# Shaping a minibinder for a cyanobacterial GAF domain

How can a small protein cover a greasy patch while also satisfying the charged side chains and exposed backbone around it? That is the problem posed by this site on a GAF domain-containing protein from Cyanophyceae, where nonpolar helix residues lie beside polar loops. Every structure here, and every verdict on whether a mutation helps or harms binding, comes from computation rather than measurement.

Target sequence: MGRHFDGPLEDTVMPLTAIAKEMQQLLNAETAVVAIAEDTGQTIFYAAAVGKHAAFIAGKRSATHHSGLCGAVLASGKAALVCHPQTDVRIRQDLAEQLGITTALAVPVTDNGILVGALMALNRLDGQPFTQAEEQALMSYAETVKFE

Starting 64-residue binder: MTLEEILKEYSRKPNVRYEFKEIKGKLYIYVYFDDEDGDDEPPRLPNYAYLLKDGQWEPAPVFF

Modelled complex:
Amino acid sequence: MGRHFDGPLEDTVMPLTAIAKEMQQLLNAETAVVAIAEDTGQTIFYAAAVGKHAAFIAGKRSATHHSGLCGAVLASGKAALVCHPQTDVRIRQDLAEQLGITTALAVPVTDNGILVGALMALNRLDGQPFTQAEEQALMSYAETVKFE
Amino acid sequence: MTLEEILKEYSRKPNVRYEFKEIKGKLYIYVYFDDEDGDDEPPRLPNYAYLLKDGQWEPAPVFF
């Protein structure tokens, strides 16, 4: 986290993959994803991912109302925690099973009060579910994030 | 939406295909068509999905 010549705290823009890596480390997550809202929030662009499945995830686009956990976050403006993916209708459950996703967490990213994207983590390296503690940590981290 | 409305919505898309799939006791329609961006990594995801709920088809996730 650095400063530029006219910036107060948190004005430094990071590469999206660096953001994904930081949140991966913060949460001890297997996979971390940065999703960007496009077209006034009607489209999600999965702009960066690190960890398992990153090559499959990065670069995908989908309509917000049909996407998945990030789509639910963008529609509600609220964090979403998945402890039991096979009963959660916000995600494509067969794909989650195929890819071994057993817990997921996503939080909104805002910029000047505008919802600009979401941060998502998939699985913990220790095999435990994400909890509200991780949700609170990722929400706090998301407050420091700038896209662009 | 009704099924007829879904079929009409996508009828002009290039190479449209529909797949009905049952997942955990729930019935889904997945809609595939060639899109103008052409950037799919395998496996190919549907462009849109719908879940049958109370006699109506509602938007459903294509992704986790």
């Amino acid at each position: 986290m650095g400063r530029h010549f006219d910036g107060p705290l948190e004005d430094t823009v990071m590469p999206l993959t660096a953001i994904a890596k930081e949140m991966q480390q913060l949460l001890n997550a297997e996979t971390a994803v940065v999703a960007i809202a496009e077209d006034t929030g009607q489209t999600i662009f999965y702009a960066a991912a690190v960890g398992k499945h990153a090559a499959f995830i990065a670069g995908k686009r989908s309509a917000t109302h049909h996407s998945g956990l990030c789509g639910a976050v963008l529609a509600s403006g609220k964090a979403a925690l998945v402890c039991h993916p096979q009963t959660d209708v916000r995600i494509r459950q067969d794909l989650a099973e195929q890819l071994g996703i057993t817990t997921a967490l996503a939080v909104p990213v805002t910029d000047n009060g505008i919802l600009v994207g979401a941060l998502m983590a998939l699985n913990r390296l220790d095999g435990q579910p994400f909890t509200q503690a991780e949700e609170q940590a990722l929400m706090s981290y998301a407050e420091t994030v700038k896209f662009e | 939406m009704t099924l007829e409305e879904i079929l009409k919505e996508y009828s002009r898309k290039p190479n449209v295909r529909y797949e009905f799939k049952e997942i955990k006791g729930k019935l889904y329609i997945y809609v595939y068509f060639d899109d103008e961006d052409g950037d799919d990594e395998p496996p190919r995801l549907p462009n849109y999905a719908y879940l049958l709920k109370d006699g109506q088809w509602e938007p459903a996730p294509v992704f986790f």

Each variant is built on the incumbent, the best design so far, and is compared with it.

## 1. I23V

The binder's Ile23, in its first strand, rests against the target's Asp94. What happens when it loses one carbon in I23V?

Result: Predicted binding is essentially unchanged, and the starting design stays. Valine still reaches Asp94, so the extra carbon appears dispensable.

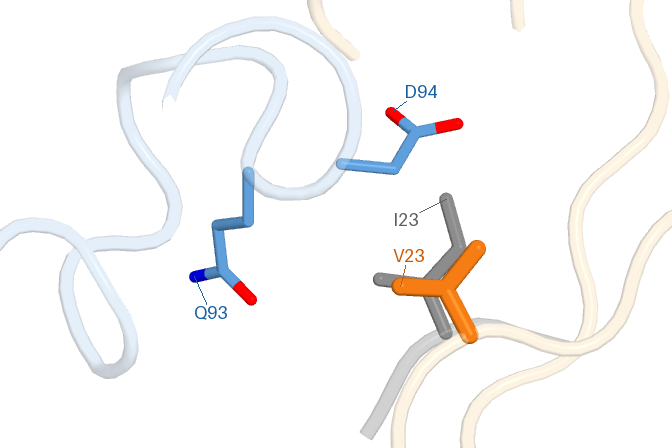
I23V beside target Gln93 and Asp94, with the old side chain gray, the new one orange and target residues blue. Here and below, any dashes link polar atoms that lie close in one sampled model; the text counts only contacts that most of the models share.

## 2. K21E and I29L

Binder Lys21 forms a salt bridge with target Asp94 while lying near the like-charged Arg92, and binder Ile29 has no consistent contact. How does K21E fare together with I29L?

Result: The pair is predicted to impair binding, and no reliable placement on the target emerges. Glutamate might suit Arg92 but would repel Asp94, a plausible cause, although I29L could also contribute.

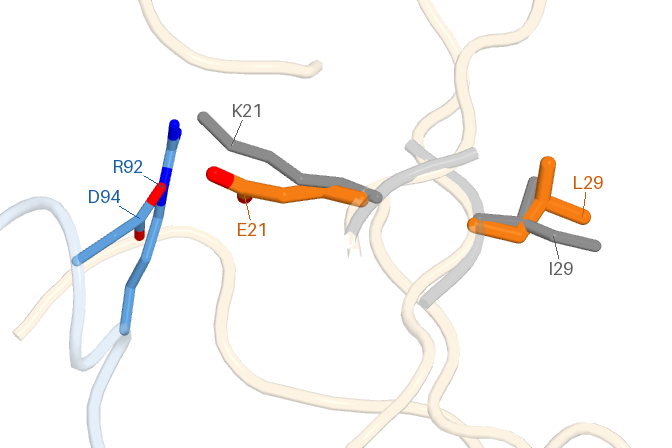
K21E and I29L with target Arg92 and Asp94.

## 3. I23A and P61G

Binder Ile23 touches target Asp94, and Pro61, in the fourth strand, lies along the target's loop at Arg90, Ile91 and Arg92. What follows from I23A with P61G?

Result: The variant underperforms in silico, and its position is uncertain. Glycine removes both the proline ring's packing surface and its backbone restraint, which may explain the loss, but the two mutations are not separated.

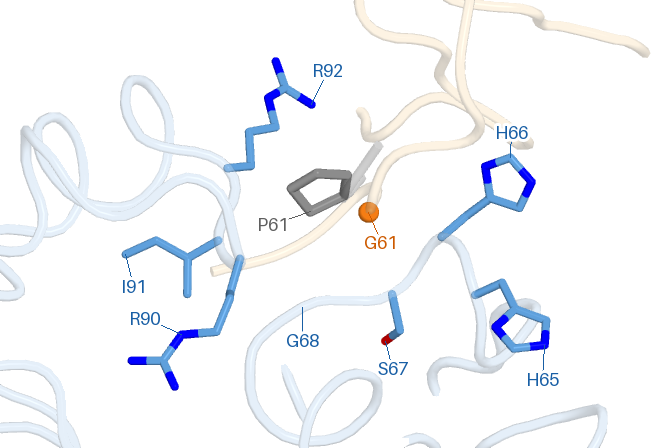
P61G among target His65 to Gly68 and Arg90 to Arg92.

## 4. K26I and A49P

Binder Lys26 only grazes target Val89, while the backbone of Ala49, in the third strand, hydrogen-bonds to target His66. What do K26I and A49P do?

Result: They bring a large predicted loss, with no dependable model of the complex. Proline lacks an amide hydrogen and fits poorly in strands, so it could disturb the bond to His66. The share due to K26I is unknown.

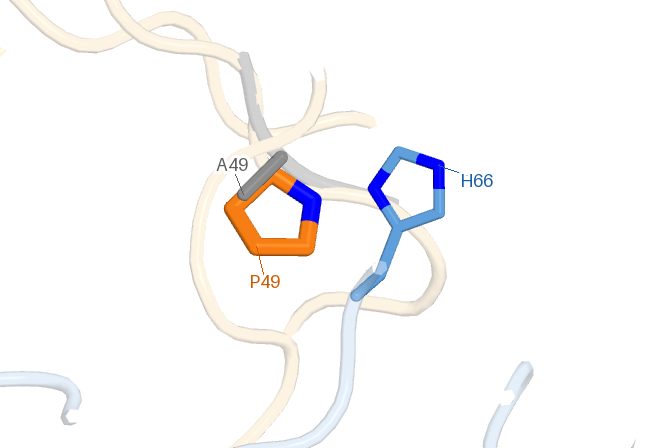
A49P next to target His66.

## 5. E41P

Glu41, in a binder loop, makes a backbone hydrogen bond to the target's Lys60. How does the interface respond to E41P?

Result: This mutation is predicted to impair binding severely, leaving the docking unresolved. Proline may force the loop out of its bonding shape, and it also removes a negative charge near the positive Lys60.

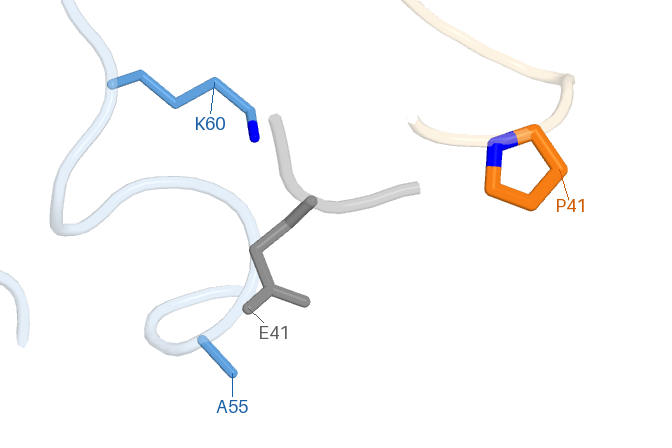
E41P with target Ala55 and Lys60.

## 6. A49N

Binder Ala49 meets target His66 through its backbone. What is the effect of a larger, polar side chain in A49N?

Result: The variant falls far below the incumbent in silico and finds no convincing pose. Asparagine keeps an ordinary backbone, so the likely trouble is the side chain, which may be too large for this close approach.

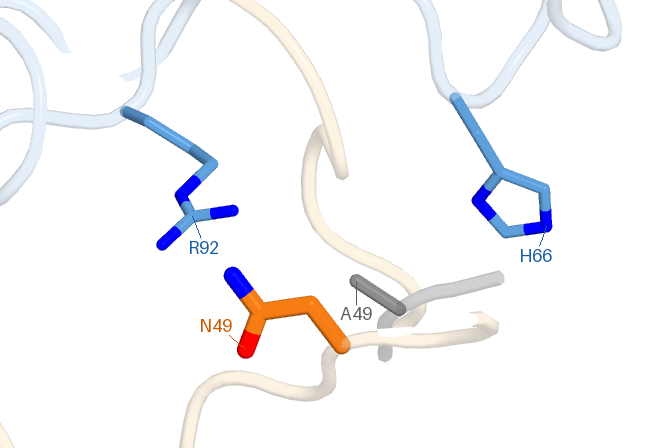
A49N with target His66 and Arg92.

## 7. Y30L

The ring of binder Tyr30, in the second strand, lies against target Arg92. What changes with Y30L?

Result: The predicted loss is large, and the binder can no longer be placed with confidence. An aromatic face offers arginine a flat surface and a cation–π attraction, which leucine presumably cannot replace.

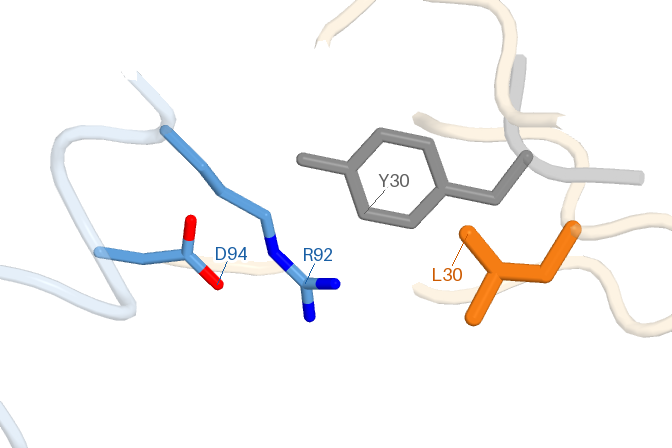
Y30L with target Arg92 and Asp94.

## 8. D37A and F64Y

Binder Asp37 just brushes target Arg61. The binder's last residue, Phe64, sits among target Phe56, Ile57, Leu95, Leu99, Ile101, Met120 and Leu122, and pairs its backbone with Leu69. Where do D37A and F64Y lead?

Result: Together they are predicted to impair binding greatly, and no trustworthy pose remains. Burying a hydroxyl in so greasy a pocket is probably costly, though D37A may play a part.

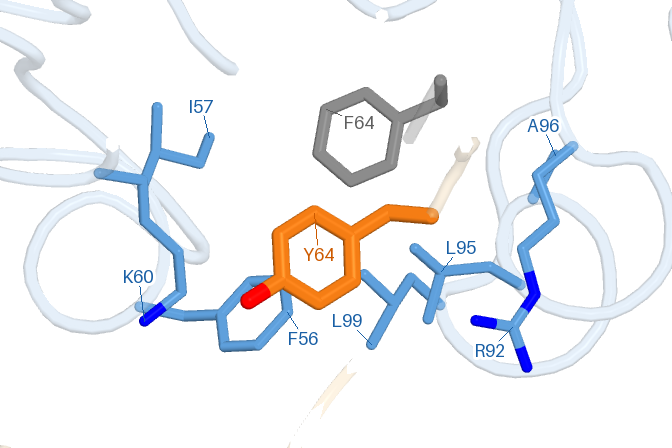
F64Y with target Phe56, Ile57, Leu95, Ala96 and Leu99.

## 9. E41K and A60M

Binder Glu41 and Ala60 use their backbones to hydrogen-bond with target Lys60 and His66, respectively. How do E41K and A60M perform?

Result: The outcome is a predicted loss, with the arrangement of the complex in doubt. Lysine at 41 would put a positive charge near Lys60. An acid may therefore suit this position, which also fits E41P, but methionine's effect is not isolated.

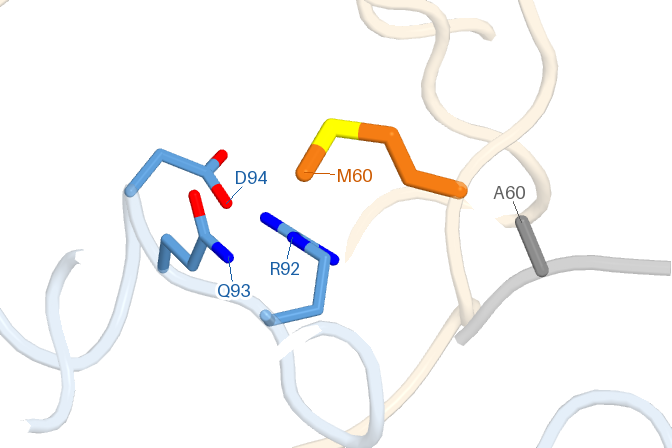
A60M with target Arg92, Gln93 and Asp94.

## 10. I23S

Binder Ile23 offers target Asp94 only a nonpolar surface. What does a small hydroxyl side chain do in I23S?

Result: It performs about as well in silico, and the incumbent remains. Serine touches and hydrogen-bonds to Asp94, and the binder shifts, bringing its Lys24 against target Asp94, Glu97 and Gln98. Binder Lys21 loses its salt bridge but escapes Arg92, and binder Tyr48 leaves target Ala63. These exchanges seem to cancel.

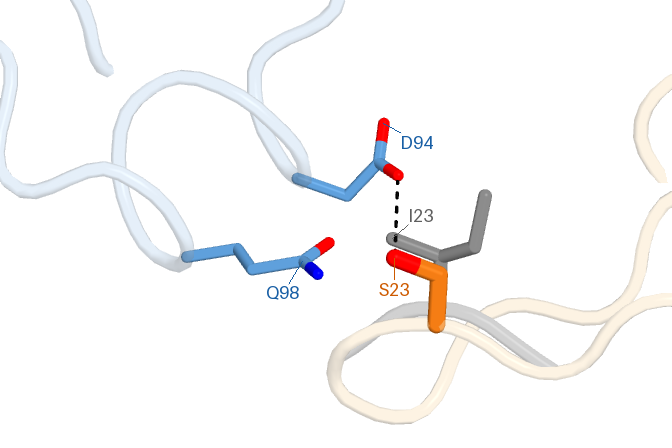
I23S with target Asp94 and Gln98.

## 11. P59R and A60Y

In the fourth strand, binder Pro59 contacts target His65 and His66, and the backbone of Ala60 bonds to His66. What comes of P59R with A60Y?

Result: There is no clear predicted change, so neither is kept. Arg59 finds no lasting partner, while Tyr60 leans on target Arg92 and hydrogen-bonds to Asp94 and the backbone of Gln93 and Asp94. Binder Tyr28 and Tyr30 also reach Asp94, but the Lys21 salt bridge and the Ala49 bond to His66 disappear. Contacts apparently move without adding up to more.

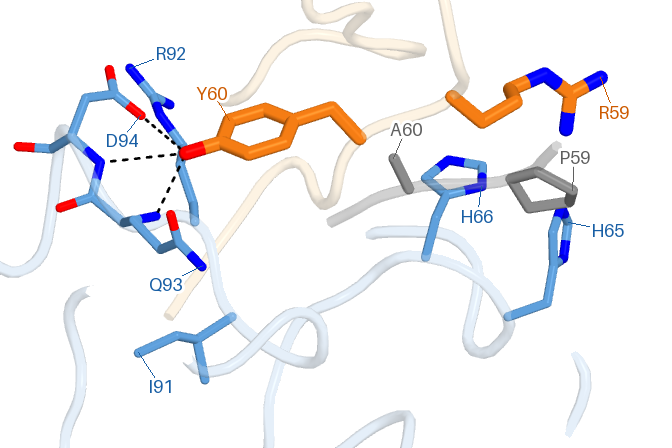
A60Y and P59R with target His65, His66 and Ile91 to Asp94.

## 12. F64I

Binder Phe64 occupies the target's nonpolar pocket, reaching from Phe56 to Met120 and Leu122. How does the smaller, branched residue of F64I compare?

Result: It is predicted to improve binding and becomes the incumbent. Ile64 keeps the backbone bond to target Leu69, touches Ile57, Leu95, Leu99 and Ile101, and adds Ala96. It gives up Phe56, Met120 and Leu122, and binder Ala60 loses its bond to His66. A compact side chain may fit more comfortably despite its shorter reach.

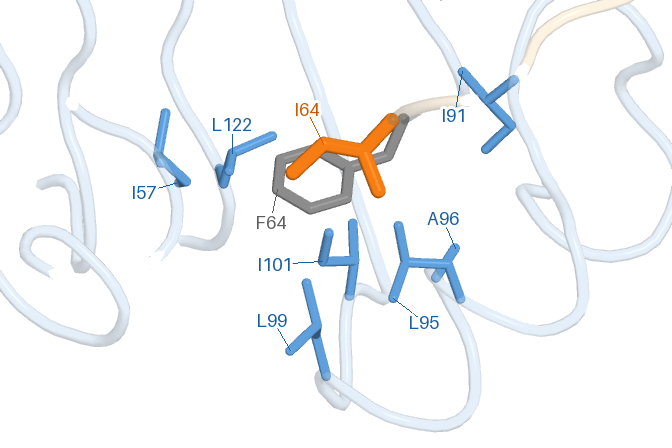
F64I with target Ile57, Leu95, Ala96, Leu99, Ile101 and Leu122.

## 13. Y50N and P61Q

Binder Tyr50 lies against target His66, and binder Pro61 now spans target Val89 to Arg92. What is the effect of Y50N with P61Q?

Result: The variant underperforms badly in silico, with no well-defined pose. Two rings give way to more flexible polar amides, probably weakening the packing against both target loops. Either mutation could dominate.

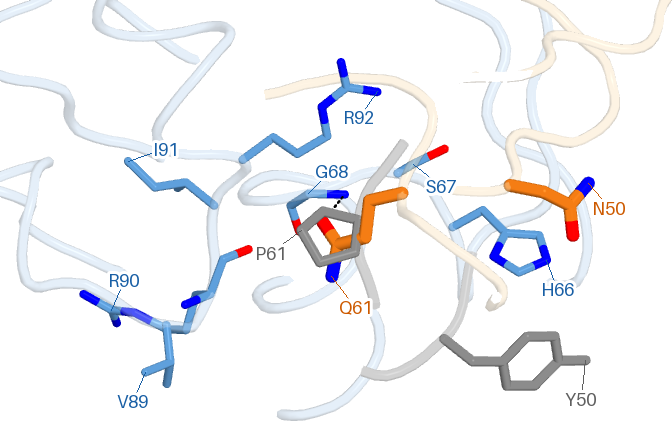
P61Q and Y50N with target His66 to Gly68 and Val89 to Arg92.

## 14. Y48E and A49G

Binder Tyr48 covers target Ala63 and His66, and neighbouring Ala49 bonds to His66 through its backbone. How do Y48E and A49G fare?

Result: A predicted loss follows. Glu48 touches and hydrogen-bonds to His66 but leaves Ala63, and Gly49 only skims His66. Binder Tyr50 also loses His66, binder Lys26 leaves target Val89, and binder Val62 loses its backbone bond to target Ser67. The hold on this loop seems to loosen, though the pair cannot show which mutation is responsible.

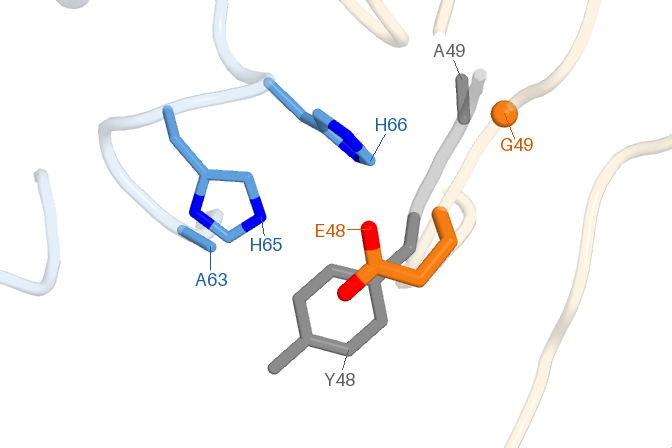
Y48E and A49G with target Ala63, His65 and His66.

## 15. K24L and A49H

In the incumbent, the binder's loop residue Lys24 touches target Gln86 and forms a salt bridge with Glu97, while Ala49 bonds to His66. What do K24L and A49H bring?

Result: They are predicted to impair binding. Leu24 touches Glu97 without the charge pairing, and His49 loses the His66 bond, merely grazing target Arg92 and Asp94. New hydrogen bonds from binder Lys26 to Gln93 and Tyr30 to Asp94 accompany the loss of the Lys21 salt bridge. Crowding at 49 would fit A49N, but lost polarity at 24 may matter too.

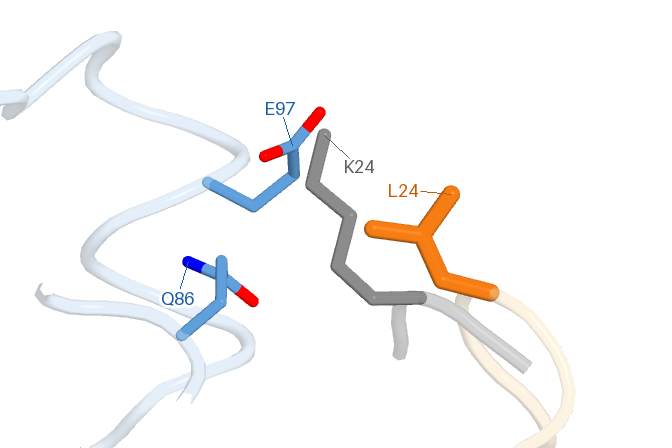
K24L with target Gln86 and Glu97.

## 16. D39K and A49G

Binder Asp39 sits in a loop without a regular target partner, and Ala49 makes its backbone bond to target His66. What happens under D39K with A49G?

Result: The variant outperforms the incumbent in silico, and both mutations are carried forward. Gly49 retains the bond, Lys39 likewise has no regular partner, and binder Val62 stops packing against His66. The contacts do not explain the gain. Glycine may ease a tight approach, or the charge reversal may act at a distance.

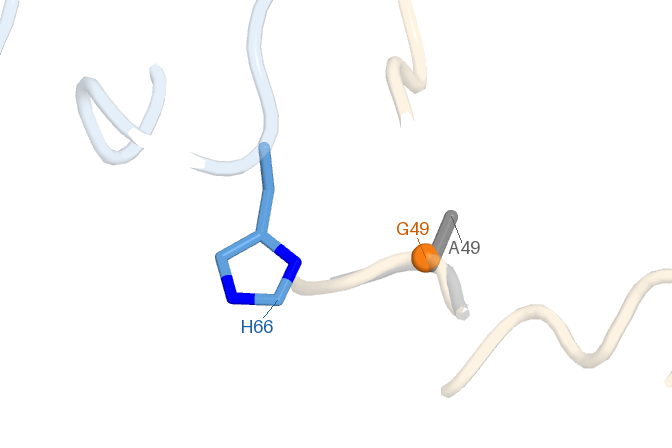
A49G next to target His66.

## 17. Y48E

With Gly49 in place, binder Tyr48 still covers target Ala63 and His66. What does Y48E do by itself?

Result: It produces a large predicted loss. Glu48 again hydrogen-bonds to His66 and abandons Ala63. Binder Val62 regains contact with His66 but loses its backbone bond to Ser67, binder Pro61 parts from Arg92, and binder Lys24 stops packing against Gln86. A hydrogen bond seems a poor substitute for the ring, suggesting that Y48E also drove the loss in variant 14.

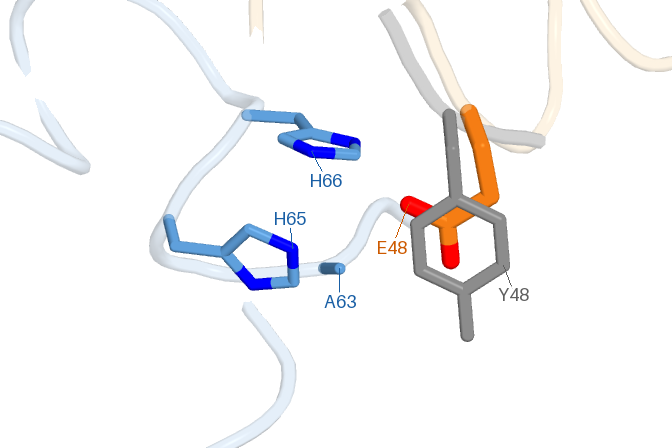
Y48E with target Ala63, His65 and His66.

## 18. I64M

Binder Ile64 now nestles against target Ile57, Leu95, Leu99 and Ile101, with its backbone bonded to Leu69. How does the longer, unbranched side chain of I64M compare?

Result: It underperforms in silico. Met64 keeps Leu69, Leu95 and Leu99 and reaches Leu122, but loses Ile57 and Ile101. Since phenylalanine also reaches Leu122 and also trails isoleucine, compact shape appears to count for more than reach.

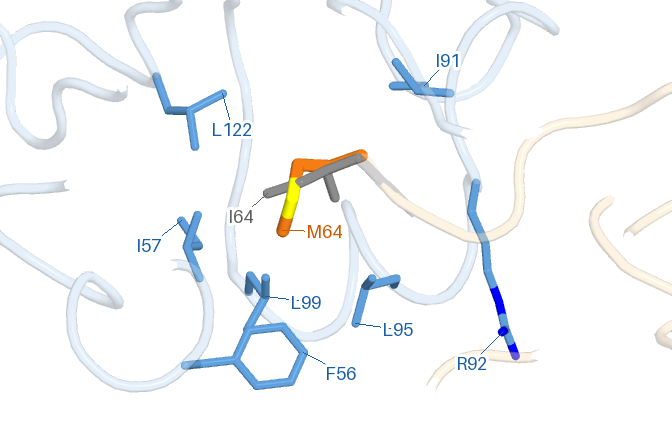
I64M with target Phe56, Ile57, Leu95, Leu99 and Leu122.

## 19. K24N and P43D

Binder Lys24 touches and hydrogen-bonds to target Gln86 and pairs with Glu97. Binder Pro43, a loop residue that began against target Phe56, now has no stable contact. What follows from K24N with P43D?

Result: The pair gives a predicted gain and is adopted. Asn24 trades the salt bridge for hydrogen bonds to the side chain and backbone of Gln86 and to Gln93, and Asp43 rests against Phe56. Binder Leu51 also meets target Val89, and the backbone of binder Val62 bonds to Arg92. A short amide may suit these glutamines well, but neither mutation can take sole credit.

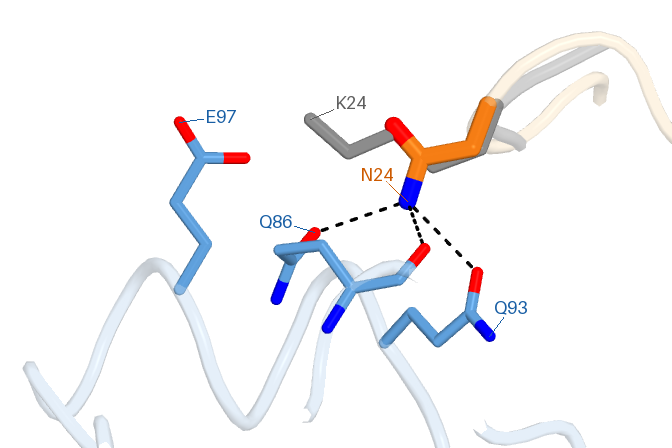
K24N with target Gln86, Gln93 and Glu97.

## What does this target want from a binder?

The best design overall is variant 19, which carries K24N, D39K, P43D, A49G and F64I. It is predicted to bind far better than the start, and its interface is modelled with confidence.

Final sequence: MTLEEILKEYSRKPNVRYEFKEINGKLYIYVYFDDEDGKDEPDRLPNYGYLLKDGQWEPAPVFI

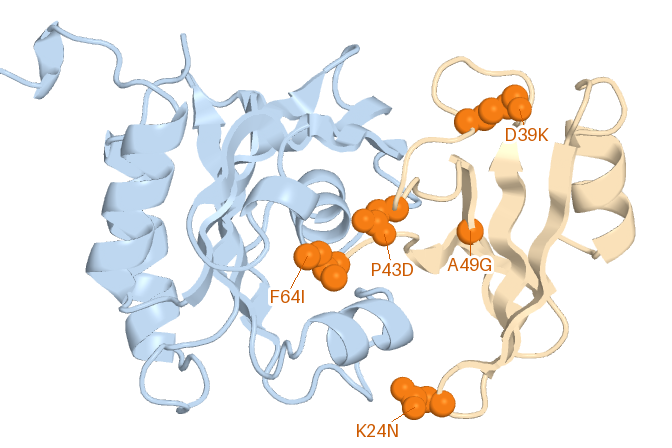
The whole final complex, with the target pale blue, the binder pale orange and the side chains that differ from the start as orange spheres.

The predictions favor a binder whose tail lays its backbone against the target while burying nonpolar side chains. Binder residues 62 to 64 hydrogen-bond to target His66, Ser67, Leu69 and Arg92, and binder Phe63, never varied, sits against target Tyr46, Phe56, Ile57 and Leu95. At binder position 64, compact, branched isoleucine does better than phenylalanine or methionine, and a buried hydroxyl looks risky.

Around that anchor, they favor aromatic rings at binder positions 30 and 48, facing target Arg92 and His66. Binder Tyr50 and Pro61 also seem worth keeping, though they were changed only in pairs. Position 49 appears to need glycine or alanine so that its backbone can approach His66.

At the polar rim, position 23 tolerates isoleucine, valine or serine, while paired mutations tentatively support lysine at 21 near target Asp94, glutamate at 41 near target Lys60, and asparagine at 24 beside the target's glutamines. The changes to avoid, according to the predictions, are proline at 41, larger residues or proline at 49, and giving up the rings at 30 or 48, even when a new hydrogen bond comes in return.